# Minibinder mutations at the surface of a Thermocladium cyclophilin-like domain

The target is a cyclophilin TM1367-like domain-containing protein from Thermocladium.

Target sequence: MKLILKFKDGTMVEVKVETSSSPVTVSKLIAAAPLNSSMIRAGPEAIIPLDLGVGPETFRTFARRGEVIYIPKSKQLIIAINNVDLGDRVNPIGFLLGDPDKLRPGPITIQRGD

Starting minibinder: MSERELKEKRAEREIRKAIRELARLGFAAQQGEVDLKDVLPLVEKIYNKFKEAIDALRAIDVEVSKEYIEQLESAEEWAEELREELQ

In silico complex, binder last:
């Protein structure tokens, strides 16, 4: 299954969704799509505010380059531009298909791509 | 890992946490989900933690990225805007 991130300039990037680690978070994210948010860069993190109303599903606190994870505490979807220790429990969602360095800050839409 | 490297990583993580918290508050305020009277003291508290983390990097002679400085300045500007709005 895939999700599509659509940027203001029309650029699209895909996320390959993995359901095994965070099935509740993935289910809620898919059900919420399509949705609008915005993206902000902070060093190795691309930050997308998003309230899915879910709690932690794993004990993991880090992300690898290209991973997409959700942080229940701060209510954000994060795409790791590089390996990063988030310092909070994360719910892994999947992996970006493409180069994380090409993500663009600003308005975005998240939609189903299947 | 050296003590200097450990201090650097901790400070950078605190900067990113502050940016995440500010982004969450900004989005909630934009959606009308929070009272601006409640937002201002939170922004001021987060700004202070953000600035402390930047100062910690400077204290160990780590150059702070322009992106982080711009984010800190944006937070200060937002706090000023909130103060004016709430007068």
């Amino acid at each position: 299954m895939k999700l599509i991130l659509k940027f203001k300039d029309g650029t699209m990037v895909e996320v390959k969704v993995e359901t095994s680690s965070s099935p509740v978070t993935v289910s809620k994210l898919i059900a919420a799509a399509p949705l609008n948010s915005s993206m902000i860069r902070a060093g190795p993190e691309a930050i997308i505010p998003l309230d899915l109303g879910v709690g932690p599903e794993t004990f993991r606190t880090f992300a690898r380059r290209g991973e997409v994870i959700y942080i229940p505490k701060s209510k954000q979807l994060i795409i790791a531009i590089n390996n990063v220790d988030l310092g909070d429990r994360v719910n892994p969602i999947g992996f970006l298909l493409g180069d994380p360095d090409k993500l663009r800050p600003g308005p975005i839409t998240i939609q189903r791509g299947d | 890992m050296s003590e200097r490297e450990l201090k650097e990583k901790r400070a950078e993580r605190e900067i990113r946490k502050a940016i995440r918290e500010l982004a969450r508050l900004g989005f909630a305020a934009q959606q009308g989900e929070v009272d601006l009277k409640d937002v201002l003291p939170l922004v001021e508290k987060i700004y202070n933690k953000f600035k402390e983390a930047i100062d910690a990097l400077r204290a160990i002679d780590v150059e702070v990225s322009k992106e982080y400085i711009e984010q800190l300045e944006s937070a200060e500007e937002w706090a000023e805007e909130l103060r004016e709005e709430l007068q």

All structures are computed, and every statement about binding is a prediction drawn from a modeled interface, not a measurement.

## Helices 1 and 3 against the target's strands

Trial 1 introduces F27H in binder helix 1, which raises predicted affinity over the starting design. Both side chains pack against target P49, so the contacts do not explain the gain, although a smaller, more polar ring may suit this spot. The variant becomes the working design.

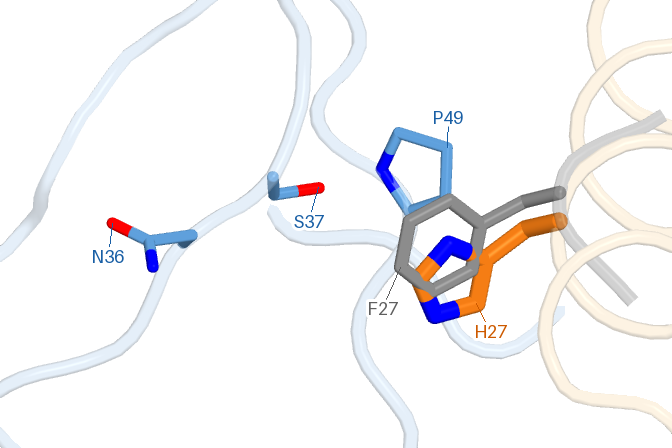
F27H near target N36, S37 and P49, with the old side chain gray, the new one orange and target residues blue. Only one of the repeated predictions is pictured each time, with dashes for its possible hydrogen bonds; the text counts only contacts that most of the models share.

In trial 2, the binder carrying E67D in helix 3 has a predicted association on par with the working design. Neither acidic side chain holds a steady target contact here, and E67 stays.

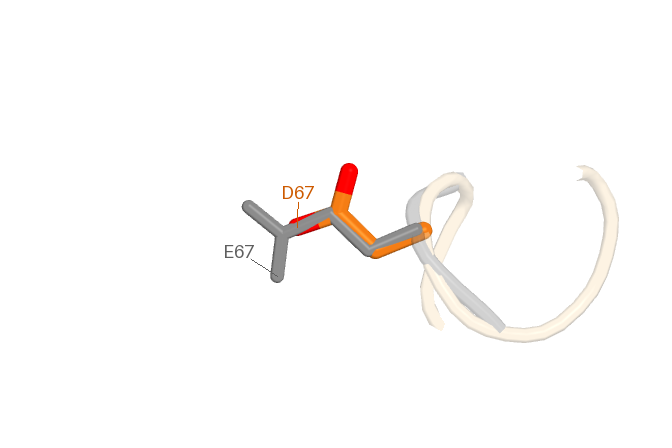
E67D, with no target residue close enough to draw.

With R20L in helix 1, trial 3 is predicted to underperform the working design by a wide margin. Binder R20 forms salt bridges with target E45 and D88, packs against I47, I71 and Q76, and hydrogen-bonds with Q76 and the L86 backbone. The variant cannot be placed reliably on the target, probably because leucine lacks arginine's reach and charge. R20 is retained.

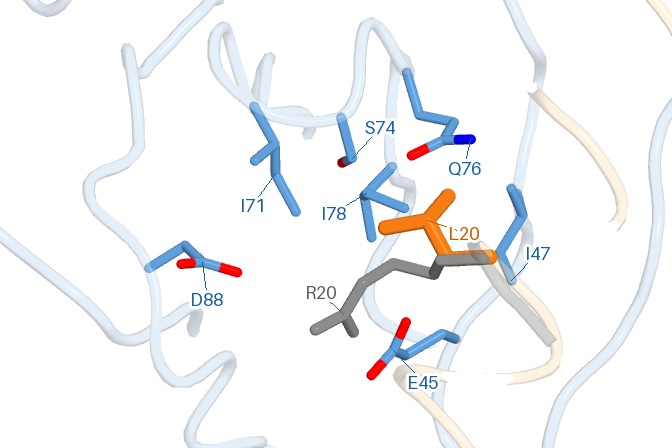
R20L laid onto the earlier design's pose, among target E45, I47, I71, Q76 and D88.

Trial 4 tests R24S, a turn further along helix 1, and this variant is predicted to bind far better. The arginine only packs against target S74, whereas serine hydrogen-bonds to Q76 and to the backbone of S74 and K75. Binder R13 gains packing on target D85, and R20 on E45 and I78, while binder Q71 loses its hydrogen bond to the target R41 backbone. The small hydroxyl side chain may let the helix settle closer. R24S joins the working design.

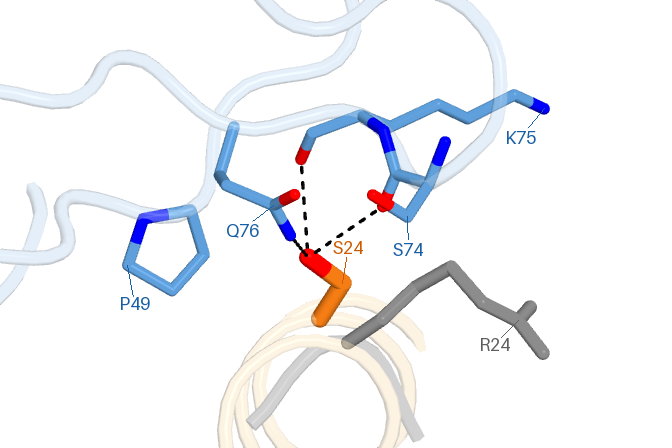
R24S beside target S74, K75 and Q76.

Trial 5 repeats R20L on this new background, and predicted affinity falls steeply. The arginine's salt bridges and broader packing give way to another unresolved binding position. S24 evidently cannot compensate, and R20 stays.

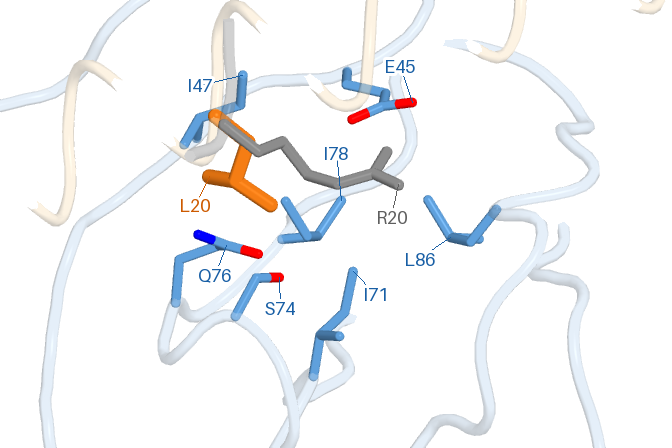
R20L laid onto the earlier design's pose, near target E45, I47, Q76, I78 and L86.

## The start of helix 3 and the contacts with target loops

In trial 6, grafting K66P onto the working design leaves its modeled grip essentially unchanged. Neither residue engages the target steadily, and proline is often tolerated at the start of a helix, as here in helix 3. It is not adopted.

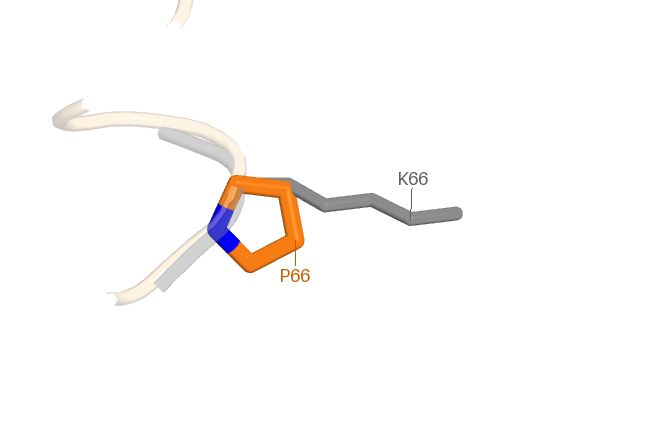
K66P, with no target residue within drawing range.

Trial 7 places S65H in the preceding binder loop, which lowers predicted affinity. Neither serine nor histidine makes a lasting target contact, and binder E67 actually gains a hydrogen bond to the target G43 backbone. The contacts leave the decline unexplained, and S65 remains.

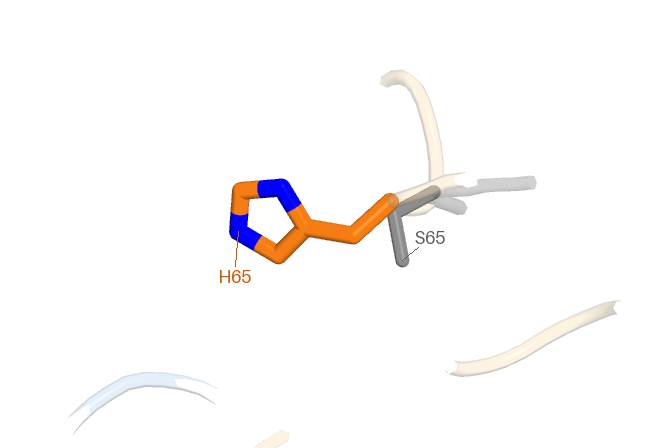
S65H, with no target residue near enough to show.

For the binder carrying K17R in helix 1, trial 8 predicts an association comparable to the working design's. Lysine only grazes target L86, G87 and D88, while arginine adds a salt bridge to D88 and a hydrogen bond to the G87 backbone. Such bonds may gain little over interactions with water. K17 is kept.

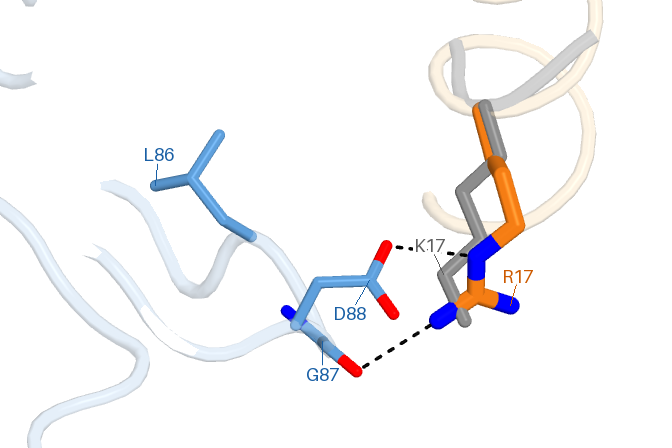
K17R next to target L86, G87 and D88.

With Y68E in helix 3, trial 9 is predicted to perform far below the working design. Tyrosine packs on target A42, and glutamate finds no steady partner. A charged side chain is probably a poor substitute for a ring covering this small nonpolar residue, so Y68 stays.

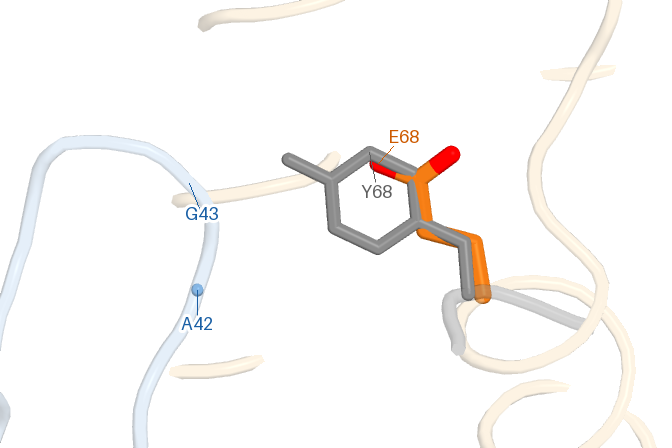
Y68E opposite target A42 and G43.

Trial 10 tests R13W in helix 1, a variant predicted to bind much worse. Arginine lies along target D85, L86 and G87 and forms a salt bridge with D85. Tryptophan packs on G87 and hydrogen-bonds to the L86 backbone but gives up D85, suggesting that bulk cannot replace the charge pairing. The mutation is discarded.

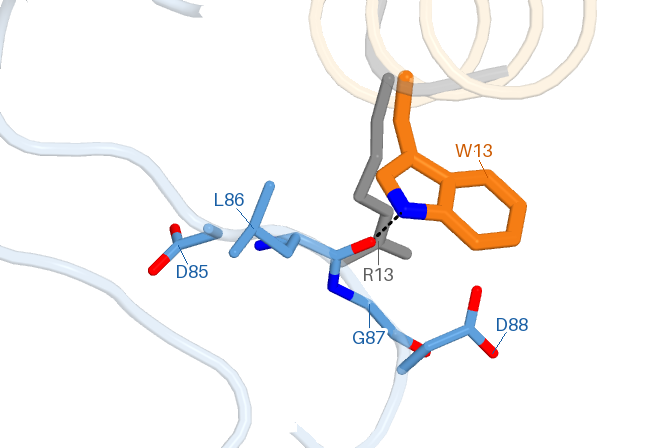
W13 replacing R13 against target D85, L86, G87 and D88.

Trial 11 combines L6E and R13A in helix 1 with E76K in helix 3, and predicted affinity falls. Alanine gives up all of R13's contacts, and binder R20 loses its salt bridge to target D88. Binder positions 6 and 76 have no steady contacts before or after. Losing R13 is a plausible cause, but the effects cannot be separated, and none of the mutations is kept.

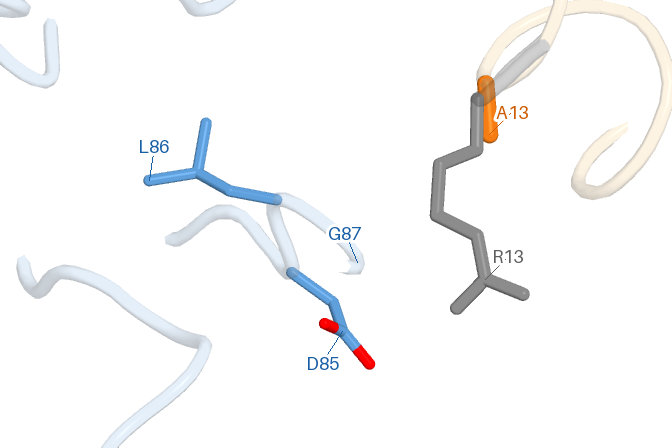
R13A near target D85, L86 and G87.

In trial 12, introducing S24W greatly loosens the modeled grip. Tryptophan packs on target D51 and K75 but forfeits serine's hydrogen bonds. The packing that binder R13 and R20 gained in trial 4 disappears, and binder Q71 regains its bond to the target R41 backbone. This reversal suggests that a large residue here, whether arginine or tryptophan, props helix 1 away from the target. S24 is retained.

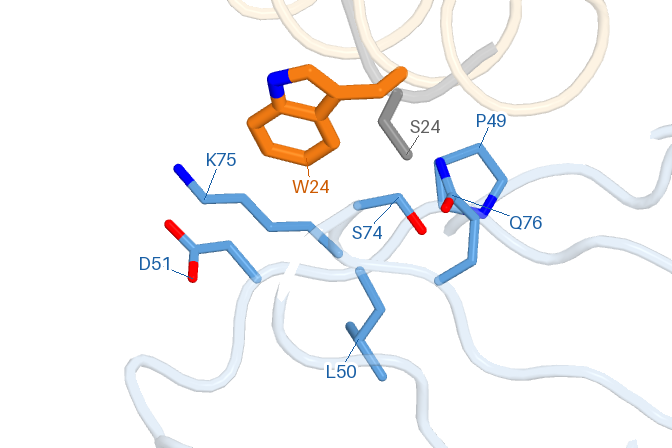
S24W among target P49, D51, S74, K75 and Q76.

## The R41–G43 patch, helix 1 and the binder's periphery

Trial 13 applies S65H, E67D and Q71N together, raising predicted affinity over the working design. Binder H65 now packs on target G43. Where E67 only brushed the target, D67 packs on R41, A42 and G43 and hydrogen-bonds to the G43 backbone. N71 turns a glancing contact into a hydrogen bond with the target R41 backbone. In helix 1, I19 gains packing on target I47, while R20 loses its E45 packing and D88 salt bridge.

The shorter side chains at 67 and 71 may let helix 3 approach the target backbone. On earlier designs, however, S65H alone was unfavorable and E67D neutral, and Q71N is not tested alone, so the credit belongs to the set. All three are carried forward.

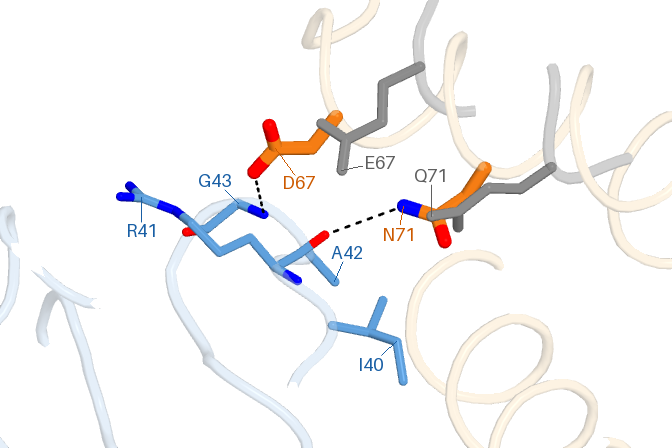
E67D and Q71N along target I40, R41, A42 and G43.

In trial 14, the binder carrying R16W, R20Q and A23F in helix 1 is strongly disfavored in the predictions. Binder R16 normally packs on target P44 and E45, forms a salt bridge with E45 and hydrogen-bonds to the D85 backbone, while A23 just reaches I40, I47 and P49. The variant has no dependable placement. It removes both arginines paired with E45 and may crowd position 23, but no single cause is isolated. The set is dropped.

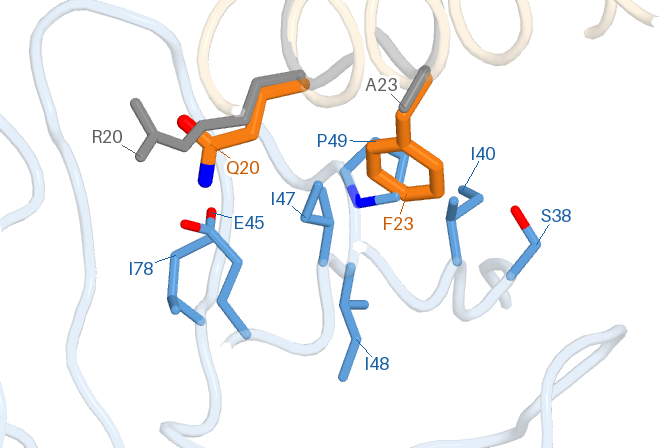
R20Q and A23F laid onto the earlier design's pose, near target I40, E45, I47, P49 and I78.

With E76K alone, trial 15 is predicted to underperform the working design substantially. Binder position 76 has no steady target contact in either form. Elsewhere, binder H27 loses packing on target S37 and D67 on A42, although K17 gains a hydrogen bond to the G87 backbone and R20 recovers D88. The charge reversal may act indirectly, but the contacts do not show how. It could also have contributed to trial 11. E76 stays.

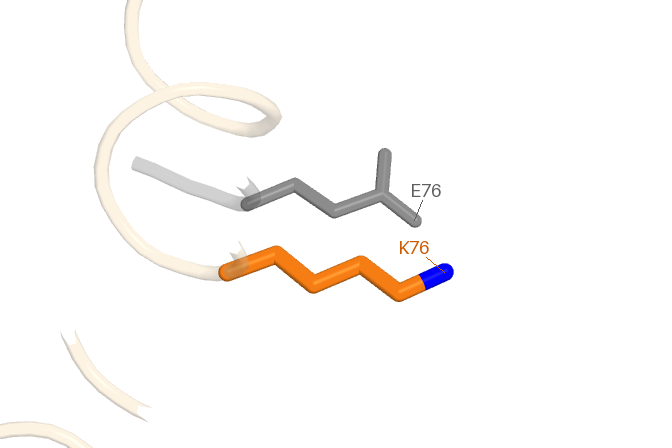
E76K, with no target residue close enough to appear.

Trial 16 tests L42K in helix 2, and the variant is predicted to bind about as well as the working design. Neither side chain holds a target contact, and L42 remains.

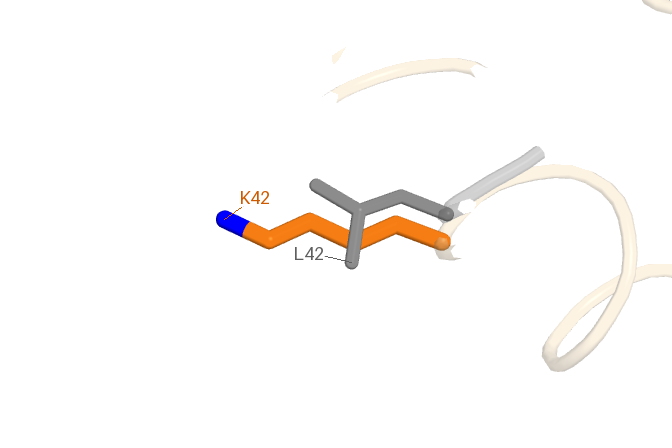
L42K, with no target residue in range to draw.

For the A23M, S24D and H65N variant of trial 17, predicted affinity drops sharply. No convincing complex emerges, leaving the new contacts unknown. Methionine may crowd target I47 and P49, aspartate cannot donate serine's hydrogen bonds near S74 and Q76, and asparagine removes the ring resting on G43. Any of these could contribute, and none is adopted.

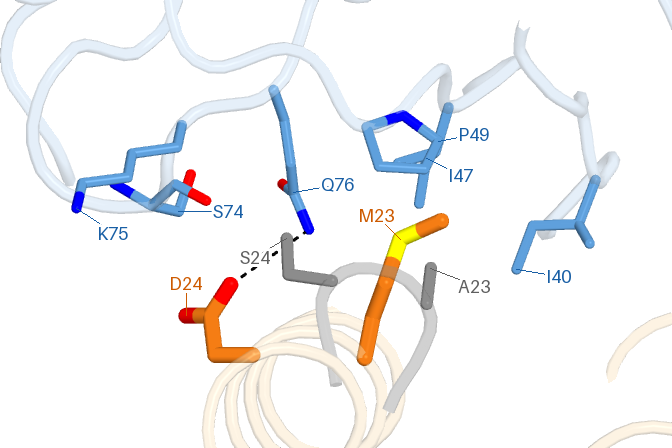
A23M and S24D near target I40, I47, P49, S74, K75 and Q76.

In trial 18, adding E21Q to helix 1 leaves the modeled grip about the same. Both residues only skim target Q76, so the charge appears to matter little. E21 is kept.

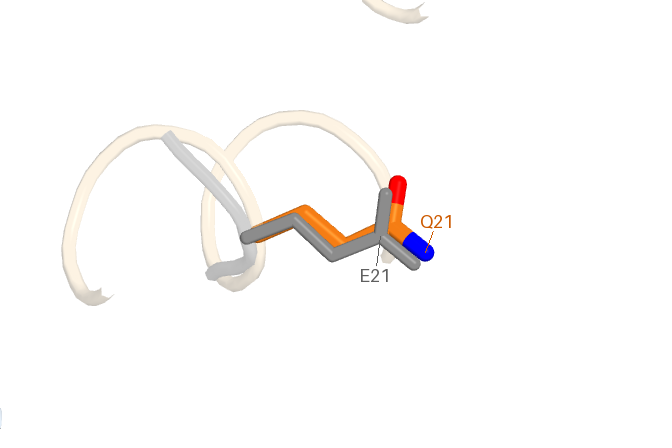
E21Q, with no target residue sufficiently close to draw.

Trial 19 makes E85A near the end of helix 3, which keeps predicted affinity at baseline. This binder position makes no steady target contact with either side chain, and the working design is unchanged.

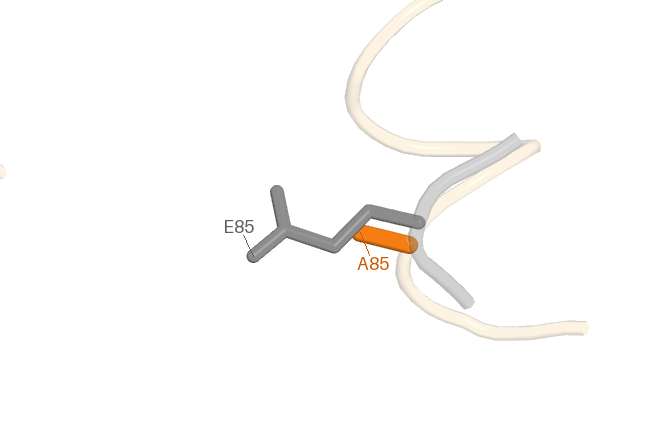
E85A, with no target residue near enough to include.

## The assembled interface

The best design is that of trial 13, carrying R24S, F27H, S65H, E67D and Q71N. Its interface is modeled with confidence, and it is predicted to bind far better than the starting design.

Final sequence: MSERELKEKRAEREIRKAIRELASLGHAAQQGEVDLKDVLPLVEKIYNKFKEAIDALRAIDVEVHKDYIENLESAEEWAEELREELQ

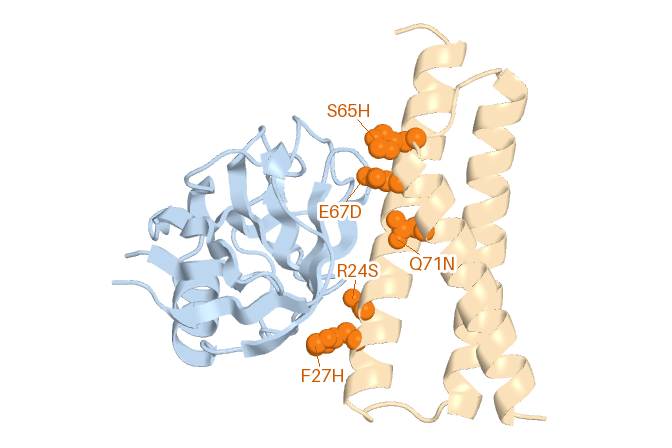
The final complex, with the target pale blue, the binder pale orange and side chains that differ from the start as orange spheres.

The predictions favor long, positively charged side chains on binder helix 1. R20 has the strongest support, pairing with target E45 while packing on I47, I71, Q76 and I78. R13 pairs with target D85, and R16 with E45, though R16 is never changed alone. Further along, they favor a small hydrogen-bond donor at binder position 24, facing target S74 and Q76, and histidine over phenylalanine at 27, against P49. At the target's R41–G43 patch, they favor Y68 covering A42, with H65, D67 and N71 as a group that packs closely and bonds to the backbone.

The predictions argue against replacing R13 or R20 with hydrophobic residues, putting bulk at 24 or glutamate at 68, and reversing the charge of binder E76 despite its lack of direct contact. Larger residues at 23 are suspect but appear only in combinations. A salt bridge to target D88 brings no consistent predicted benefit, and the substitutions tried at binder positions 21, 42, 66 and 85 make little difference.